User: The target is small ribosomal subunit protein eS24 from a Euryarchaeota archaeon.

Target sequence: MEVKNRKENNLLNRVEIEFEIHHSQKPTPSRKEMINSVAKAEPGSKSELIVLKRVNTRFGQALTTGFAHVYSDIDSLKNTEMEYMINRHSSGEEEEMPPEGDESGGEE

Starting nanobody, numbered sequentially: QVQLVESGGGMVQPGGSLRLSCAASGFTSNSALESWVRRAPGKGPEWVSYILVSINDTDYADSVKGRFTISRDNAKNTLYLQMNSLKPEDTALYYCARLSLDSPYDDADIWGQGTQVTVSS

Predicted structure:
Amino acid sequence: MEVKNRKENNLLNRVEIEFEIHHSQKPTPSRKEMINSVAKAEPGSKSELIVLKRVNTRFGQALTTGFAHVYSDIDSLKNTEMEYMINRHSSGEEEEMPPEGDESGGEE
Amino acid sequence: QVQLVESGGGMVQPGGSLRLSCAASGFTSNSALESWVRRAPGKGPEWVSYILVSINDTDYADSVKGRFTISRDNAKNTLYLQMNSLKPEDTALYYCARLSLDSPYDDADIWGQGTQVTVSS
């Protein structure tokens, strides 16, 4: 595995890692193998606090590229990922929510 | 593909108890953050509780701490929320949600349809 970019995000208590895996004549790496490789590349990290965000495989090039968040503690993982998940879910349901003016005594 | 189905909601009097279940269908890994989120009438979503499945780590919102207990049956792939000492303010549509920490695609977060909990006299 090659680390293509590494950024410390001290606001979110995570390391943001862009990586590449060349796997000529081998199967595409499993998700578990990718998490283990990220953990090995980031000493002191815990595999249970690693989140794979984006993975793309180009089978003709035997190349897998990916992006991972490596959190330093569980609270940082939970607060960030759950908030993002809740916001995404709320945005997907926004069309079903009534307008904020429907409590104003609607004259319609 | 993973699907979540909540059950166990209903009407209960204040001080009562309910146990919510969330059954996951399909193959799941232990690399997941599973949670309960509720939506009270006229309010936005409120996080209730989580479990980090791989290490069985749990926490709760302050409003439910000491009254609610999250748990998981790994053999049945089912998440639970034991709700005790229920109050009218606990009235909400309760969703279970699963974030796969090892899923790199848009389906990393899966939500159930919700189960209604109503606490009133």

Expert: All structures and outcomes here are computed predictions, not measurements.

User: Does L101F in the binder weaken or strengthen binding?

Expert: It greatly weakens predicted binding. In CDR3, L101 rests against target V51 and forms a backbone hydrogen bond with target L52. The mutant cannot be placed reliably, which suggests that an aromatic ring is too bulky here.

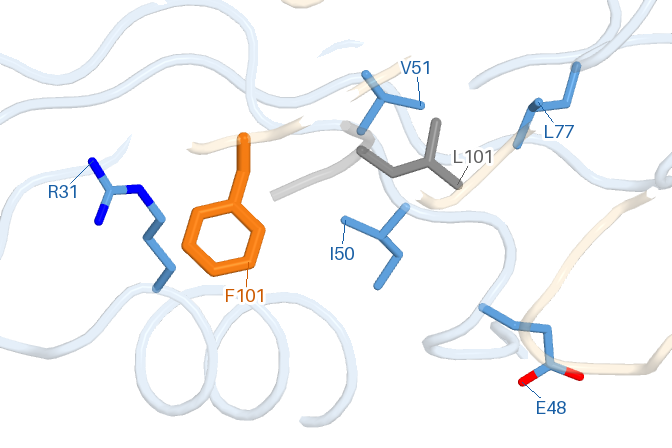
L101F is overlaid on the earlier pose near target I50, V51 and L77, with the old side chain gray, the new one orange and target residues blue. Only one of the repeated predictions is pictured each time, with dashes for its possible hydrogen bonds; the text counts only contacts that most of the models share.

User: Do S103G and P104Q together give stronger binding than the current lead?

Expert: No, modelled binding weakens. In CDR3, S103 only grazes target R31 and L52, while P104 lies against target R31 and V55. No dependable pose emerges. Adding glycine and removing proline could both loosen the loop, but their effects cannot be separated.

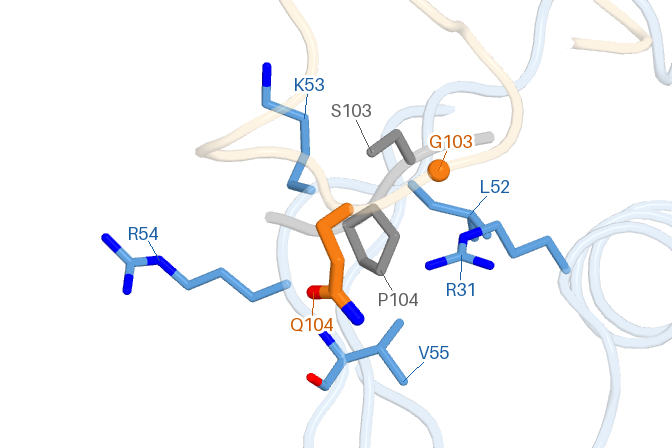
S103G and P104Q are overlaid on the earlier pose near target R31, L52 and V55.

User: Should I prioritize L101W with P104Q when choosing binders to make?

Expert: No, expected binding falls sharply, and the binding mode is uncertain. The pair replaces the leucine on target V51 and the proline on target R31 and V55. Tryptophan may crowd the site, as suspected for phenylalanine, though P104Q could contribute.

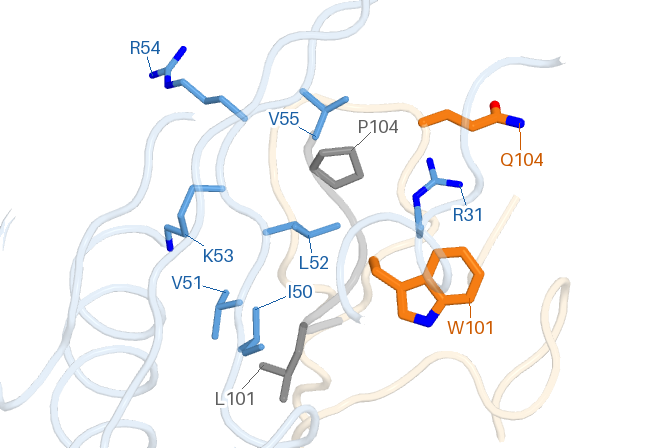
L101W and P104Q are overlaid on the earlier pose near target R31, V51 and V55.

User: With L33I, does the binder become less sticky toward the target?

Expert: Yes, it is predicted to be less sticky. L33 in CDR1 touches M82 on a target helix. Isoleucine is similarly hydrophobic but branches nearer the backbone, so shape may matter, although there is no reliable pose to show how.

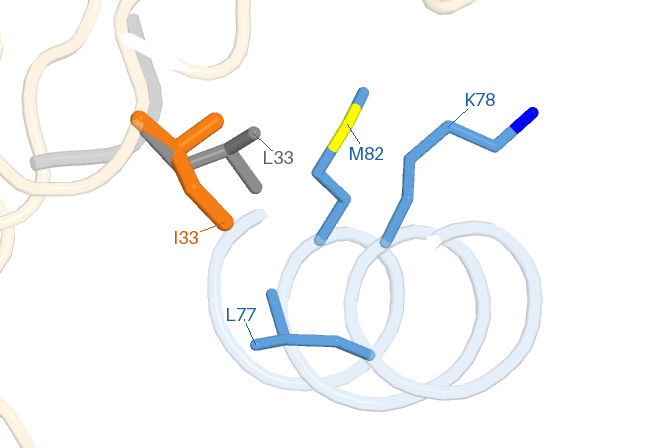
L33I is overlaid on the earlier pose near target L77, K78 and M82.

User: Does L99E with P104Q weaken or strengthen binding?

Expert: It weakens computed binding severely, leaving no clear placement. L99 in CDR3 sits against target E81 and M85, so glutamate would plausibly lose hydrophobic contact and repel E81. The proline on target R31 and V55 goes too, so neither replacement takes sole blame.

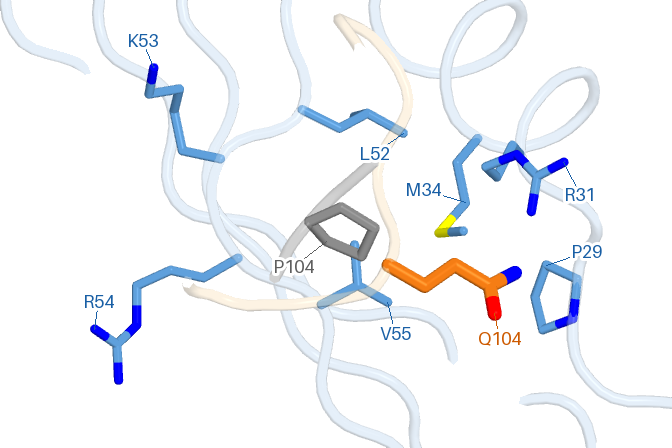
P104Q is shown with target R31, K53, R54 and V55.

User: Do S31H and D106E give stronger binding than the current lead?

Expert: Yes, much stronger binding is predicted. S31 in CDR1 has no steady target contact, whereas histidine reaches target I35 and E48 and hydrogen-bonds to the backbone of I50. Its ring offers both a packing surface and polar nitrogens. CDR3 position 106 only brushes target R88 with either side chain. The contacts point to S31H, without isolating it. Both replacements are carried into the current lead.

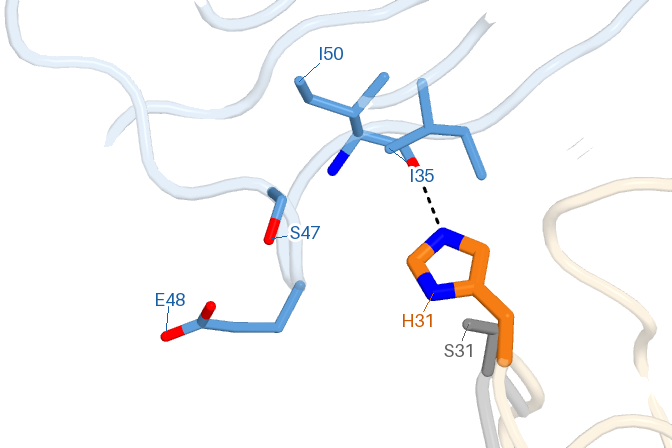
S31H is shown with target I35, E48 and I50.

User: Should I prioritize L33E with L52F?

Expert: No, predicted binding drops steeply. Binder L33 contacts target M82, and binder L52, in CDR2, contacts target I74. A charge beside methionine or a larger ring beside isoleucine could disrupt this hydrophobic packing, but the mutant's pose is too uncertain to say which.

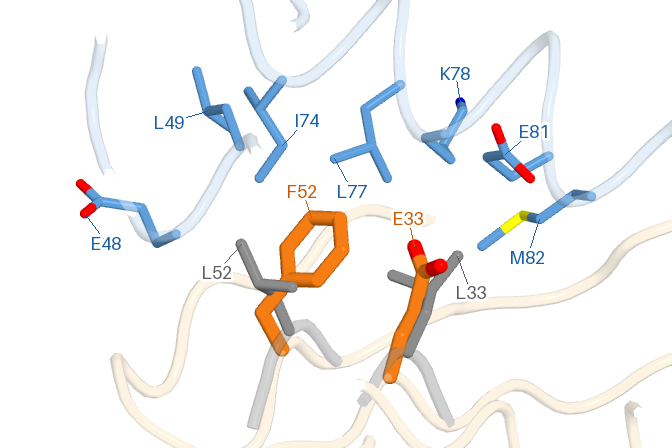
L33E and L52F are overlaid on the earlier pose near target I74, E81 and M82.

User: With A97H and D102Y, does the binder become less sticky?

Expert: Yes, far less sticky in the model. In CDR3, the small A97 fits against target M85, while histidine only skims target M82 and M85. Y102 keeps contact with target R31 and adds I35, but the backbone hydrogen bond to R31 disappears.

Elsewhere, binder R39, P45 and W47 gain contacts with target H89, S90 and K78 respectively, while binder D57 loses its packing on target I74. The larger side chains may be shifting the whole fit.

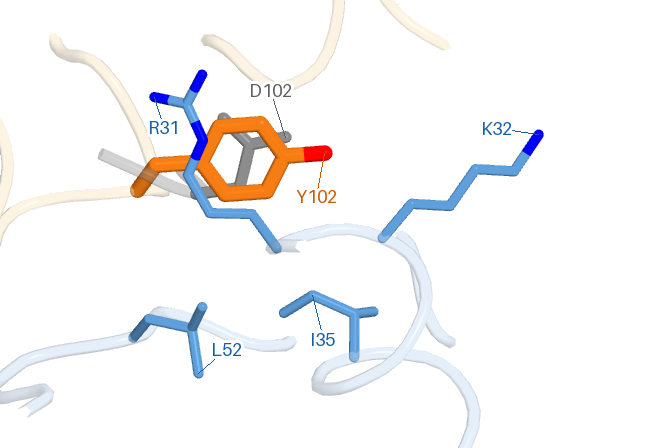
D102Y is shown with target R31, K32 and I35.

User: Does L99I weaken or strengthen binding?

Expert: Neither; predicted binding is about steady. Isoleucine meets target E81 and M85 as leucine does, so this spot seems to accept either hydrophobic shape. The current lead keeps L99.

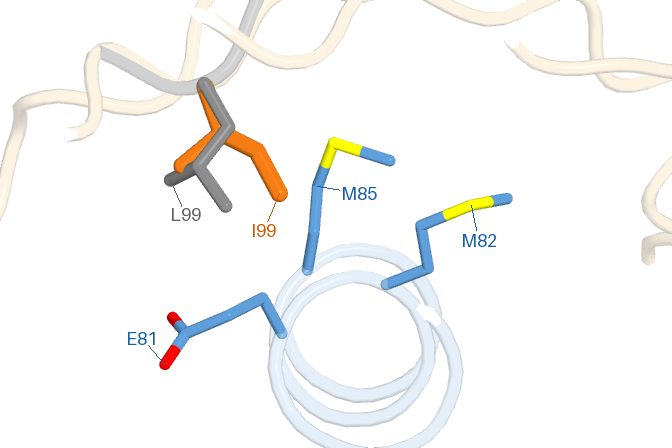
L99I is shown with target E81, M82 and M85.

User: Does E106G give stronger binding than the current lead?

Expert: No, computed binding roughly matches it. Both residues make only glancing contact with target R88, and a new contact between binder P45 and target S90 brings no evident benefit. This side chain appears to matter little, which supports S31H as the source of the earlier gain. E106 stays.

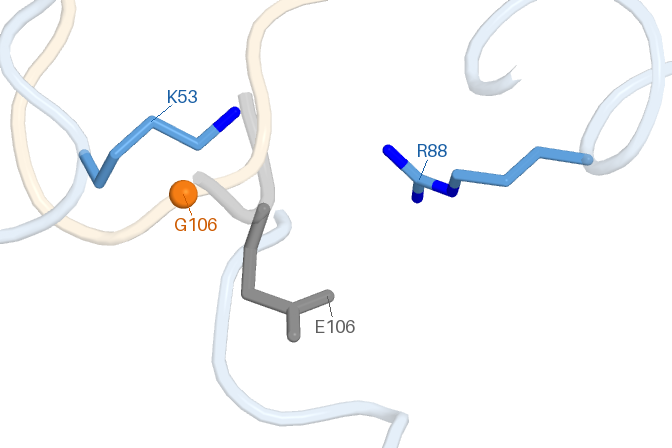
E106G is shown with target K53 and R88.

User: Should I prioritize H31N with Y105E?

Expert: No, expected binding falls. Asparagine hardly reaches target I35 and loses histidine's contacts with target E48 and I50. In CDR3, Y105 lies against target Y84 and R88, hydrogen-bonding with both and with the target's K53 backbone. Here E105 only grazes target K53, R54 and Y84. Binder D57 also loses its packing against target I74. Either replacement could be responsible.

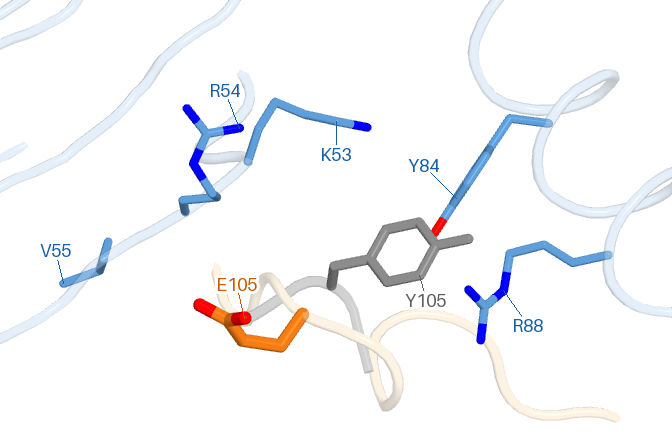
Y105E is shown with target K53, Y84 and R88.

User: With Y105E alone, does the binder become less sticky?

Expert: No, it is predicted to become stickier. With binder H31 retained, E105 trades the tyrosine's contacts for a salt bridge with the positively charged target R31, and binder P104 gains contact with target L52. This implicates H31N in the previous loss. Y105E joins the current lead.

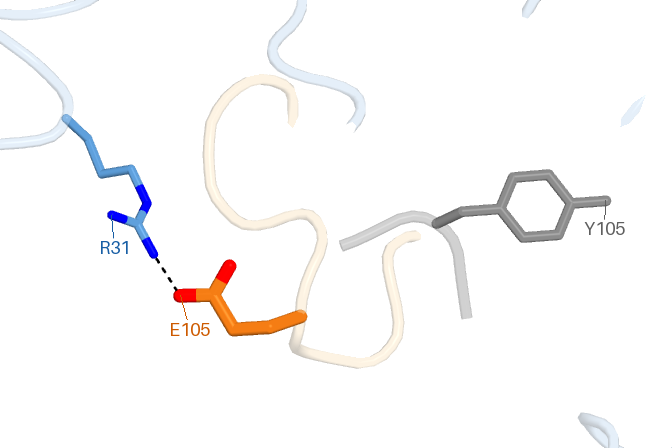
Y105E is shown near target R31, with the earlier binder overlaid on the new pose.

User: Does H31V weaken or strengthen binding?

Expert: It greatly weakens modelled binding, and no trustworthy pose remains. Valine's side chain cannot hydrogen-bond to the target's I50 backbone and may be too short to span I35 and E48. Alongside serine and asparagine, it suggests that this position needs both reach and polarity.

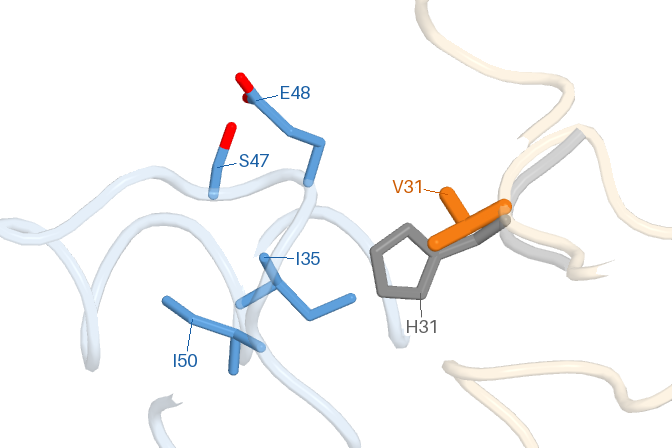
H31V is shown with target I35, E48 and I50.

User: Do L33Y and D57W give stronger binding than the current lead?

Expert: No, predicted binding weakens. Y33 touches target K78 as well as M82, and W57 in CDR2 settles against target I74, which aspartate scarcely reaches. However, binder framework residue V37 loses contact with target I86. The added bulk may gain local contacts at the expense of the wider fit.

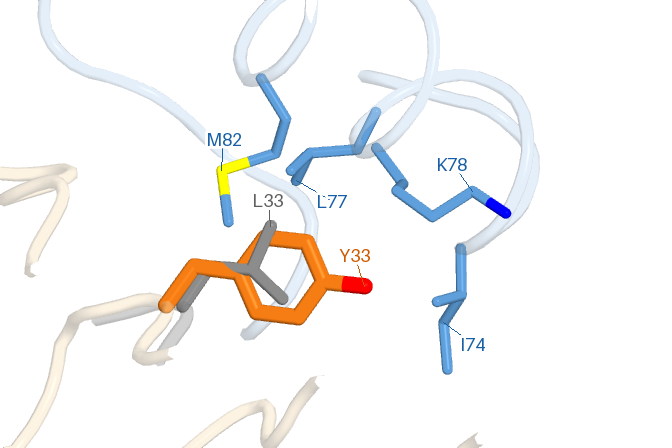
L33Y is shown with target I74, K78 and M82.

User: Should I prioritize D57Y?

Expert: Yes, expected binding rises. Tyrosine turns a marginal contact with target I74 into real packing, and its ring probably suits that hydrophobic side chain better than a carboxylate does. This casts suspicion on L33Y in the previous mutant, though tryptophan need not behave like tyrosine. D57Y joins the current lead.

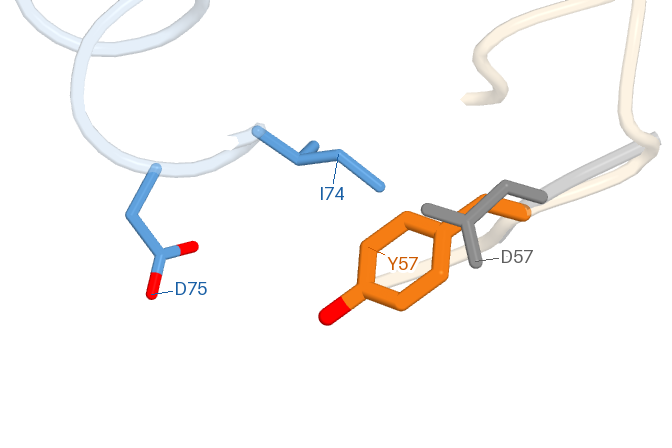
D57Y is shown with target I74 and D75.

User: With L101I, does the binder become less sticky?

Expert: Yes, it is predicted to be much less sticky. Isoleucine keeps the contact with target V51 and the backbone bond with target L52, but loses target L77. Given the aromatic mutants too, this site appears to require leucine's particular shape. L101 stays.

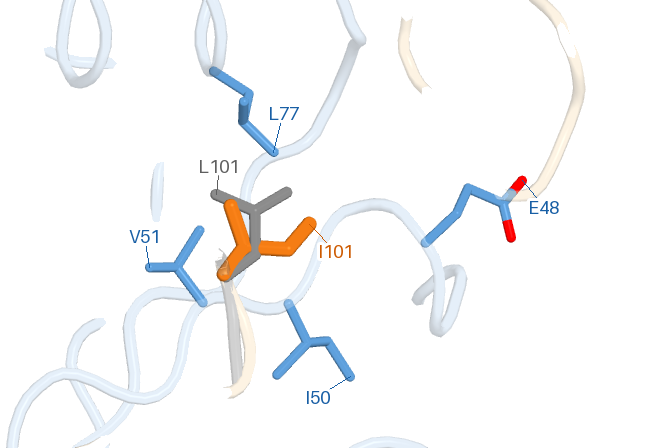
L101I is shown with target I50, V51 and L77.

User: Which design is best overall?

Expert: The one carrying S31H, D57Y, Y105E and D106E, with far stronger predicted binding than the start.

Its sequence is: QVQLVESGGGMVQPGGSLRLSCAASGFTSNHALESWVRRAPGKGPEWVSYILVSINYTDYADSVKGRFTISRDNAKNTLYLQMNSLKPEDTALYYCARLSLDSPEEDADIWGQGTQVTVSS

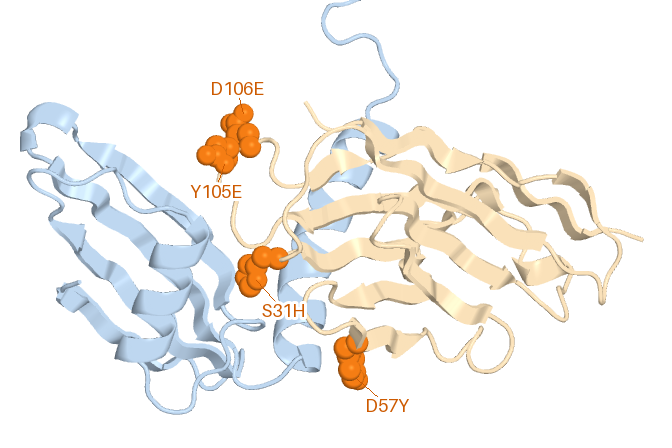
The final complex shows the target in pale blue, the binder in pale orange and side chains that differ from the start as orange spheres.

User: What does this target want from a binder?

Expert: The predictions favor closely fitted hydrophobic contacts along its helices: binder L33 on target M82, leucine or isoleucine at 99 on M85, Y57 on I74, and especially L101 against V51 and L77. Binder V37, P45, W47, Y50 and W111 extend this surface, and D109 pairs with target R88, though no replacement tests them.

They also favor two polar anchors: histidine at binder position 31, bonding to the target's I50 backbone, and glutamate at 105, pairing with target R31. Binder position 106 looks tolerant.

They argue against aromatic rings or isoleucine at binder position 101, isoleucine at 33, and smaller residues at 31. Less certainly, since the evidence comes from paired replacements, they favor keeping A97, D102 and P104 and avoiding negative charge at 33 or 99.